User: How does a binder cover a patch where a tryptophan and a proline lie among polar and charged side chains? The target is a STAS domain-containing protein from Nitrospirota, and the binder is a 70-residue minibinder.

Target: MLKITSEQTSDSARLTLEGSLSGPWVTELERVWQQVKQAGTVAPVVELTDITFIAEEGRALLTRMWREGAALVANGCCTRHIVAEITGAGGGQATPSVRCETR

Starting design: GNKKEKVLEMIKRKYPKHYKDFVDIFDYLESQGYDLDKGIVEEFFVYEAIEEIGSEEAAEDILEVWDKNN

Folding the sequences together gives this model.
Amino acid sequence: MLKITSEQTSDSARLTLEGSLSGPWVTELERVWQQVKQAGTVAPVVELTDITFIAEEGRALLTRMWREGAALVANGCCTRHIVAEITGAGGGQATPSVRCETR
Amino acid sequence: GNKKEKVLEMIKRKYPKHYKDFVDIFDYLESQGYDLDKGIVEEFFVYEAIEEIGSEEAAEDILEVWDKNN
Repeated sequence: MLKITSEQTSDSARLTLEGSLSGPWVTELERVWQQVKQAGTVAPVVELTDITFIAEEGRALLTRMWREGAALVANGCCTRHIVAEITGAGGGQATPSVRCETR
Repeated sequence: GNKKEKVLEMIKRKYPKHYKDFVDIFDYLESQGYDLDKGIVEEFFVYEAIEEIGSEEAAEDILEVWDKNN
């Protein structure tokens, strides 16, 4: 399961993602992202710290969200590497799917 | 709906360690305005059974309960 928490104020939006970004949850995140974009928030924050797994299609969606203006953030060891790969800060080869060790 | 209650009763009986996970899925989908009697909701629970529980039997049990209430 992916738990998607949306928090919006008058001038900010934050999506907190926890768990597994795979299967039907990728489509669900895309639907939620479209709603956030329709609200017009500049650089919505997408928090990835508690992601445990990202399927290939989930990584593709996160890359599109970043290109569309999302600020991807993560404080975990594994999830920081995922953000670096998506944003190009790591310079490495993209991994089609990623499992992060959390609890 | 009626499908939610029947699925959760079965999960509580046969897969009690996963009961809260399925409650959390129903709670999320309700919060998003999904019609819990529609087939797209079923996709979320079948996926959870196969990929998180690792049980095709759990997926079959969910589908049986879901189809019985159609």

Advisor: It has to bury greasy surface while replacing the hydrogen bonds that polar groups made with water. Every structure and outcome here is computed, with nothing measured in a lab. Each variant is compared with the template, the best design so far.

User: Does the Q32R/Y34Q variant hold the target more tightly?

Advisor: Seemingly not; its predicted grip loosens. On binder helix 2, R32 trades glutamine's hydrogen bond to target R31 for a salt bridge with target E28, but brings positive charge near R31. In the binder's loop, Q34 loses tyrosine's hydrogen bonds to both residues. Either substitution could be responsible.

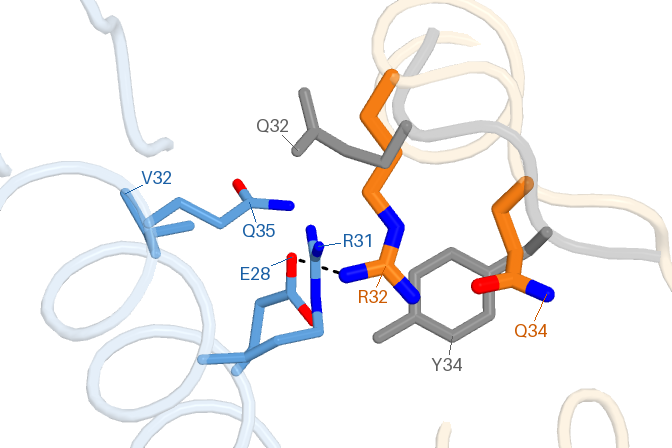
Q32R/Y34Q near target E28 and R31, with old side chains gray, new ones orange and target residues blue. The close-ups each come from a single predicted structure, whose polar contacts are dashed; only those that persist from model to model count as bonds in the text.

User: Is Q32N/A58L bad news for binding?

Advisor: No, predicted binding rises, and this becomes the template. The shorter N32 gives up the hydrogen bond and only grazes target E28 and R31. Position 58, on binder helix 4, has no lasting target contact before or after. These contacts don't explain the gain.

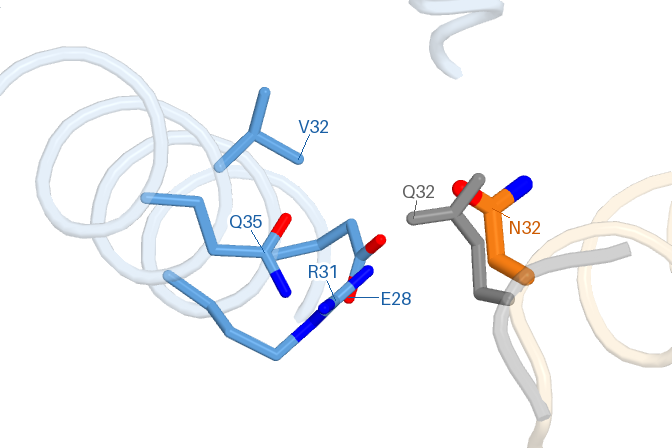
Q32N near target E28 and R31.

User: Is N32M/E43Q a gain or a loss?

Advisor: A predicted loss. M32 only brushes the target, now including V32, and Q43 on helix 3 rests against target P24 as glutamate did. Binder Y34 even adds packing against target R31, so the cause is unclear.

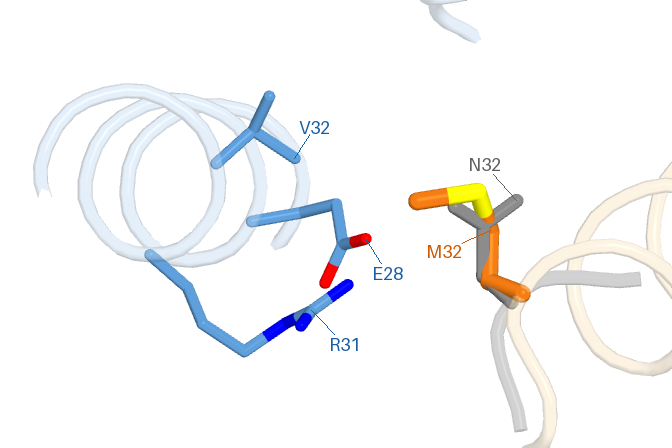
N32M near target E28, R31 and V32.

User: Does I25L/E52Y strengthen or weaken the complex?

Advisor: It greatly weakens the modelled complex, leaving no reliable placement. In the template, I25 on helix 2 packs against target M1 and W25, and E52 on helix 3 hydrogen-bonds to target S20. Leucine's different branching or tyrosine's bulk may disturb that fit.

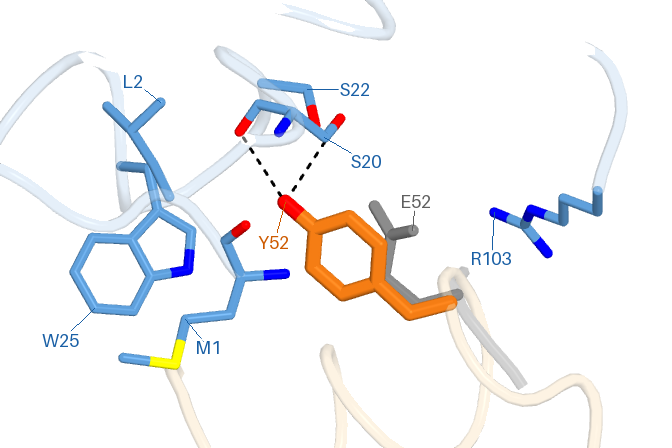
E52Y near target M1, S20 and S22.

User: Does F44T/E52D tighten the hold?

Advisor: Seemingly not; the computed hold loosens. F44 on helix 3 covers target P24, W25 and E28, whereas the smaller threonine no longer reaches E28. D52 bonds to the backbone of target M1 in place of S20. Reduced cover may matter, though neither substitution is isolated.

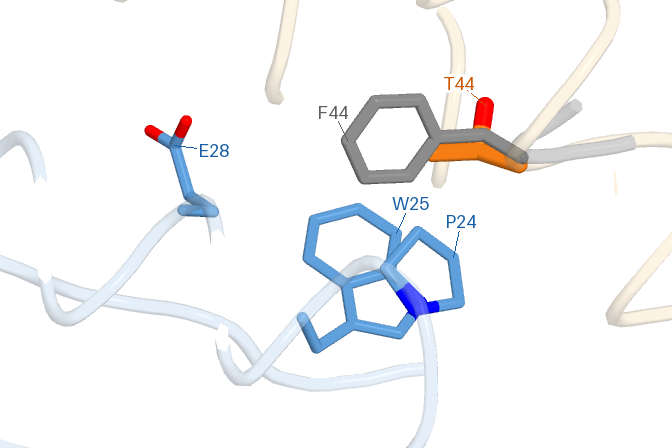
F44T near target P24, W25 and E28.

User: Does N32D/F44L spell trouble for binding?

Advisor: Yes, predicted binding suffers badly, with no dependable pose. Leucine is greasy but lacks the flat ring that F44 lays against target P24 and W25. D32 might also repel target E28, which the neutral asparagine grazed.

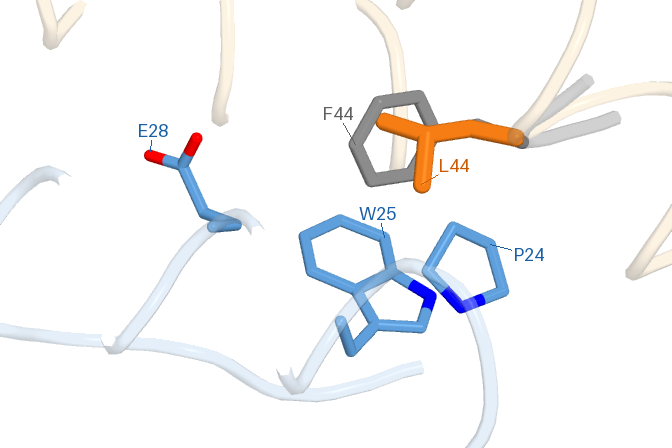
F44L near target P24, W25 and E28.

User: Would you call I25L/Y47D a gain or a loss?

Advisor: A large predicted loss, with the binder's placement uncertain. Y47 on helix 3 lies along target S22, G23 and P24 and hydrogen-bonds to S22. Aspartate probably cannot cover that stretch, although I25L may contribute by altering the packing against target W25.

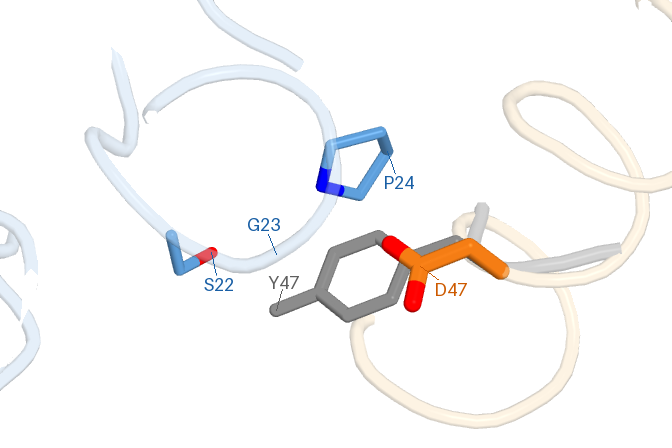
Y47D near target S22, G23 and P24.

User: Is the complex stronger or weaker with I25F/Y28M?

Advisor: Far weaker in the prediction, and no clear arrangement emerges. Y28 on helix 2 touches target M1, I4, W25 and E28 and hydrogen-bonds to E28. Methionine has neither its ring nor its hydroxyl, and F25 may crowd the space isoleucine filled.

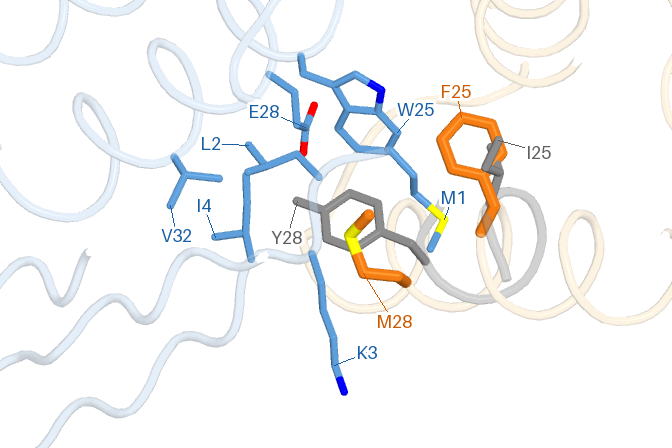
I25F/Y28M near target M1, I4, W25 and E28.

User: Does Y47D/E52Y grip more firmly?

Advisor: Seemingly not; the modelled grip loosens sharply, without a trustworthy pose. The variant replaces the side chains that bond to target S22 and S20. A tyrosine at binder position 52 apparently cannot make up for the one removed at 47.

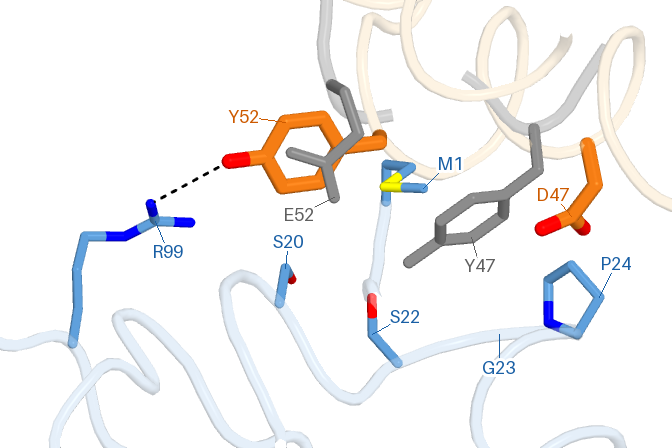
Y47D/E52Y near target S20, S22, G23 and P24.

User: Is F45I/E48D bad news for binding?

Advisor: No, predicted binding rises greatly, and this becomes the template, with Q32N/A58L retained. On helix 3, D48 keeps glutamate's hydrogen bond to the backbone of target M1, while now packing against M1 and bonding to target W25. The shorter side chain plausibly sets its carboxylate where it can also accept from the indole NH.

Binder Y28 gains packing against target K3, and binder Y47 bonds to the backbone of target G23. Position 45 makes no lasting target contact either way, but could act through the binder's own packing, so the credit stays with the pair.

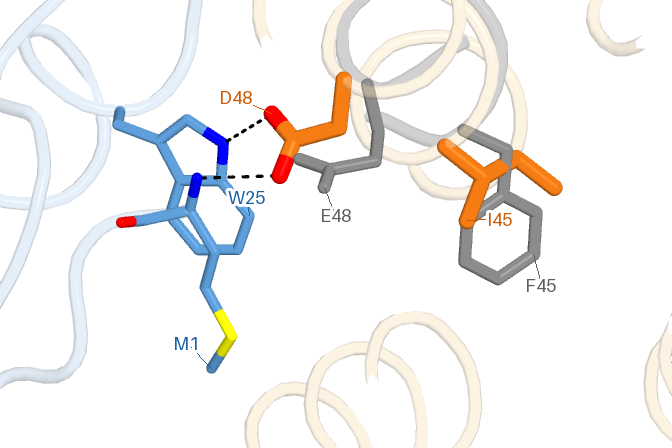
F45I/E48D with target M1 and W25.

User: Is D24E/D48G a gain or a loss?

Advisor: A large computed loss. Glycine drops D48's contacts with target M1 and W25 and may loosen its helix. On helix 2, E24 skims target M1 much as aspartate did, and also K3. Binder E52 picks up the bond to M1's backbone, but binder Y28 and Y47 both lose some packing.

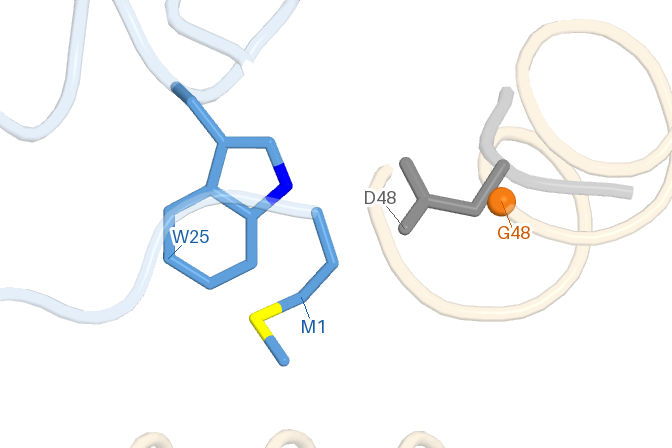
D48G near target M1 and W25.

User: Does N32L/F44T strengthen or weaken the complex?

Advisor: It is predicted to weaken it severely, leaving the pose unresolved. N32 had little contact to lose, so removing the F44 ring from target P24, W25 and E28 is the likelier cause, consistent with the earlier F44T variant.

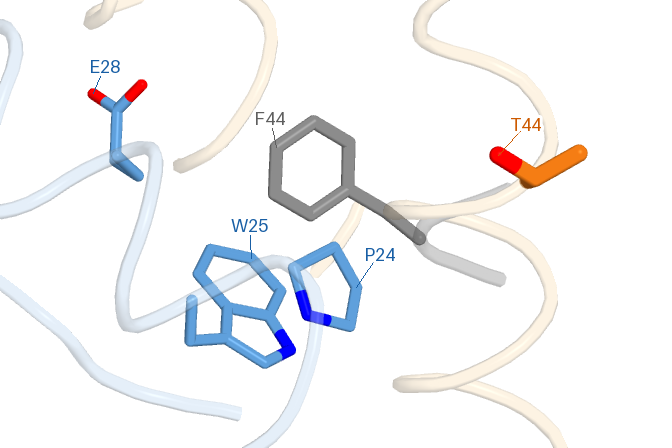
F44T near target P24, W25 and E28, with the variant laid onto the earlier design's pose.

User: Does Y34I/D48K hold on more tightly?

Advisor: Seemingly not; the expected hold is far looser, with no credible placement. Isoleucine cannot make Y34's hydrogen bonds to target E28 and R31. Lysine puts a long, positive donor where D48 probably accepts bonds from target M1 and W25.

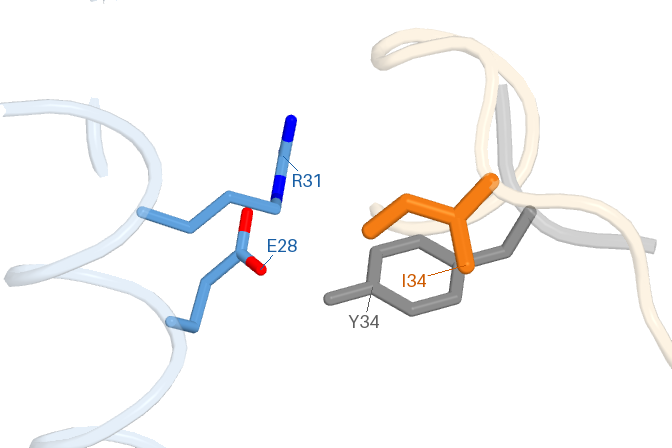
Y34I near target E28 and R31.

User: Does Y47K/E52V spell trouble for binding?

Advisor: Yes, computed binding suffers greatly. K47 still meets target P24 but loses tyrosine's packing and hydrogen bonds at S22 and G23. V52 gives up the bond to target S20 and only brushes M1 and S22. New packing of binder E51 against target G23 apparently cannot compensate.

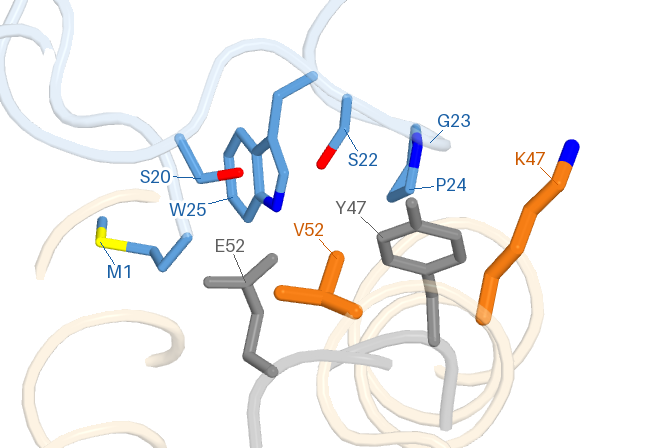
Y47K/E52V near target S20, S22, G23 and P24.

User: Would you call N32W/F44Y a gain or a loss?

Advisor: A large predicted loss. Unlike asparagine, W32 packs against target I4, S6 and V32 and bonds to I4's backbone. Y44 keeps phenylalanine's contacts and adds a bond to target E28, while binder Y47 loses its bond to target G23. The contacts don't readily explain so large a drop.

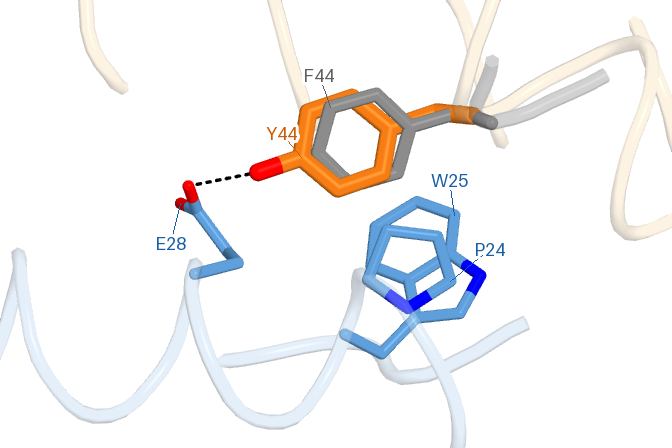
F44Y near target P24, W25 and E28.

User: Is the complex stronger or weaker with Y28L/N32V?

Advisor: Much weaker as modelled, with no settled pose. Leucine cannot hydrogen-bond to target E28 and probably cannot match Y28's spread across target M1, K3, I4 and W25. V32 replaces only a glancing contact, though valine is also a poor helix former.

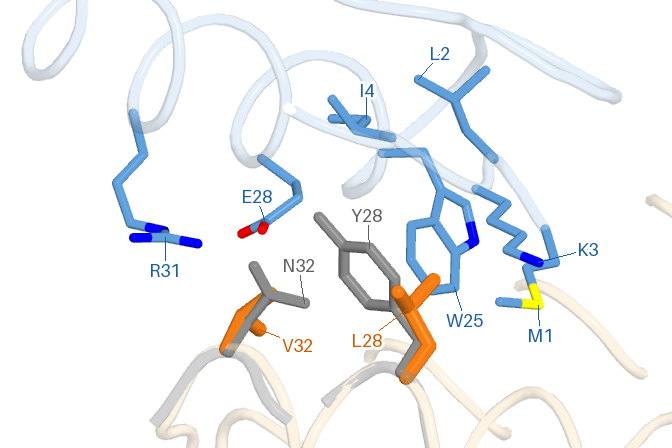
Y28L/N32V near target I4, W25, E28 and R31, with the variant laid onto the earlier design's pose.

User: Does F44W/D48H tighten the grip?

Advisor: Seemingly not; the predicted grip loosens greatly, and the placement is unreliable. Tryptophan may be too large for F44's spot against target P24 and W25, and histidine may not reproduce D48's bonds to target M1 and W25.

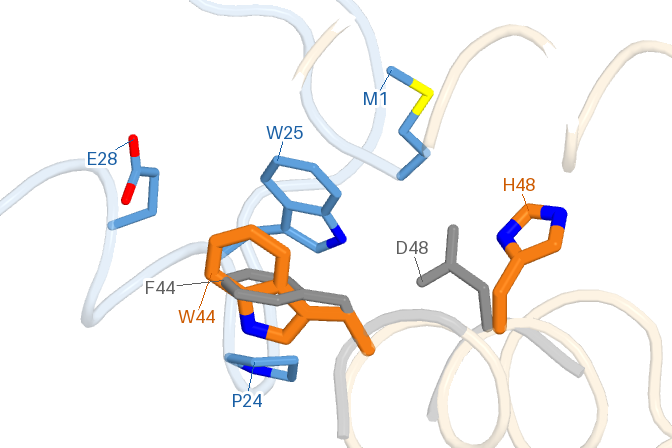
F44W/D48H near target M1, P24, W25 and E28.

User: Which design comes out best, and what does this target want?

Advisor: The best carries Q32N/F45I/E48D/A58L. It is predicted to bind far better than the start, with a confidently modelled interface.

Final design: GNKKEKVLEMIKRKYPKHYKDFVDIFDYLESNGYDLDKGIVEEFIVYDAIEEIGSEELAEDILEVWDKNN

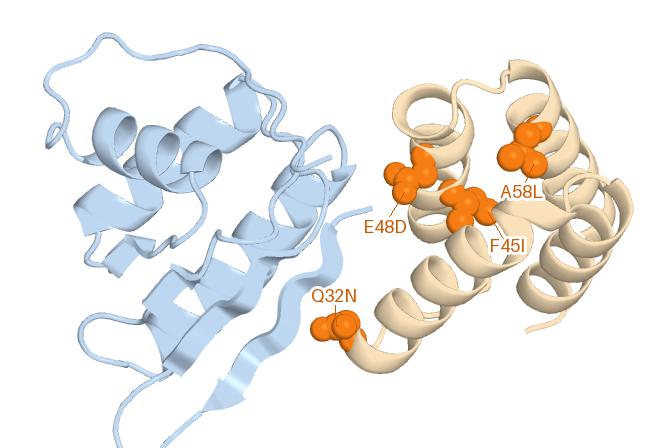
The final complex, with the target pale blue, the binder pale orange and side chains that differ from the start as orange spheres.

The predictions favor hydrophobic cover around target P24 and W25, supplied by binder I25, Y28, L29 and F44, with E43 also against P24. They favor tyrosines that both pack and hydrogen-bond: binder Y28 at target E28, Y34 at target E28 and R31, and Y47 along target S22 to P24. A short acid at binder position 48 links target M1 and W25, while binder E52 reaches target S20. At binder position 32, a small polar residue with little contact seems enough.

The predictions argue against replacing those rings with non-aromatic side chains, enlarging F44, reshaping I25 or removing the acid at 48, and extra contacts alone do not guarantee a gain. Because every variant pairs two substitutions, each preference at a single position remains an inference.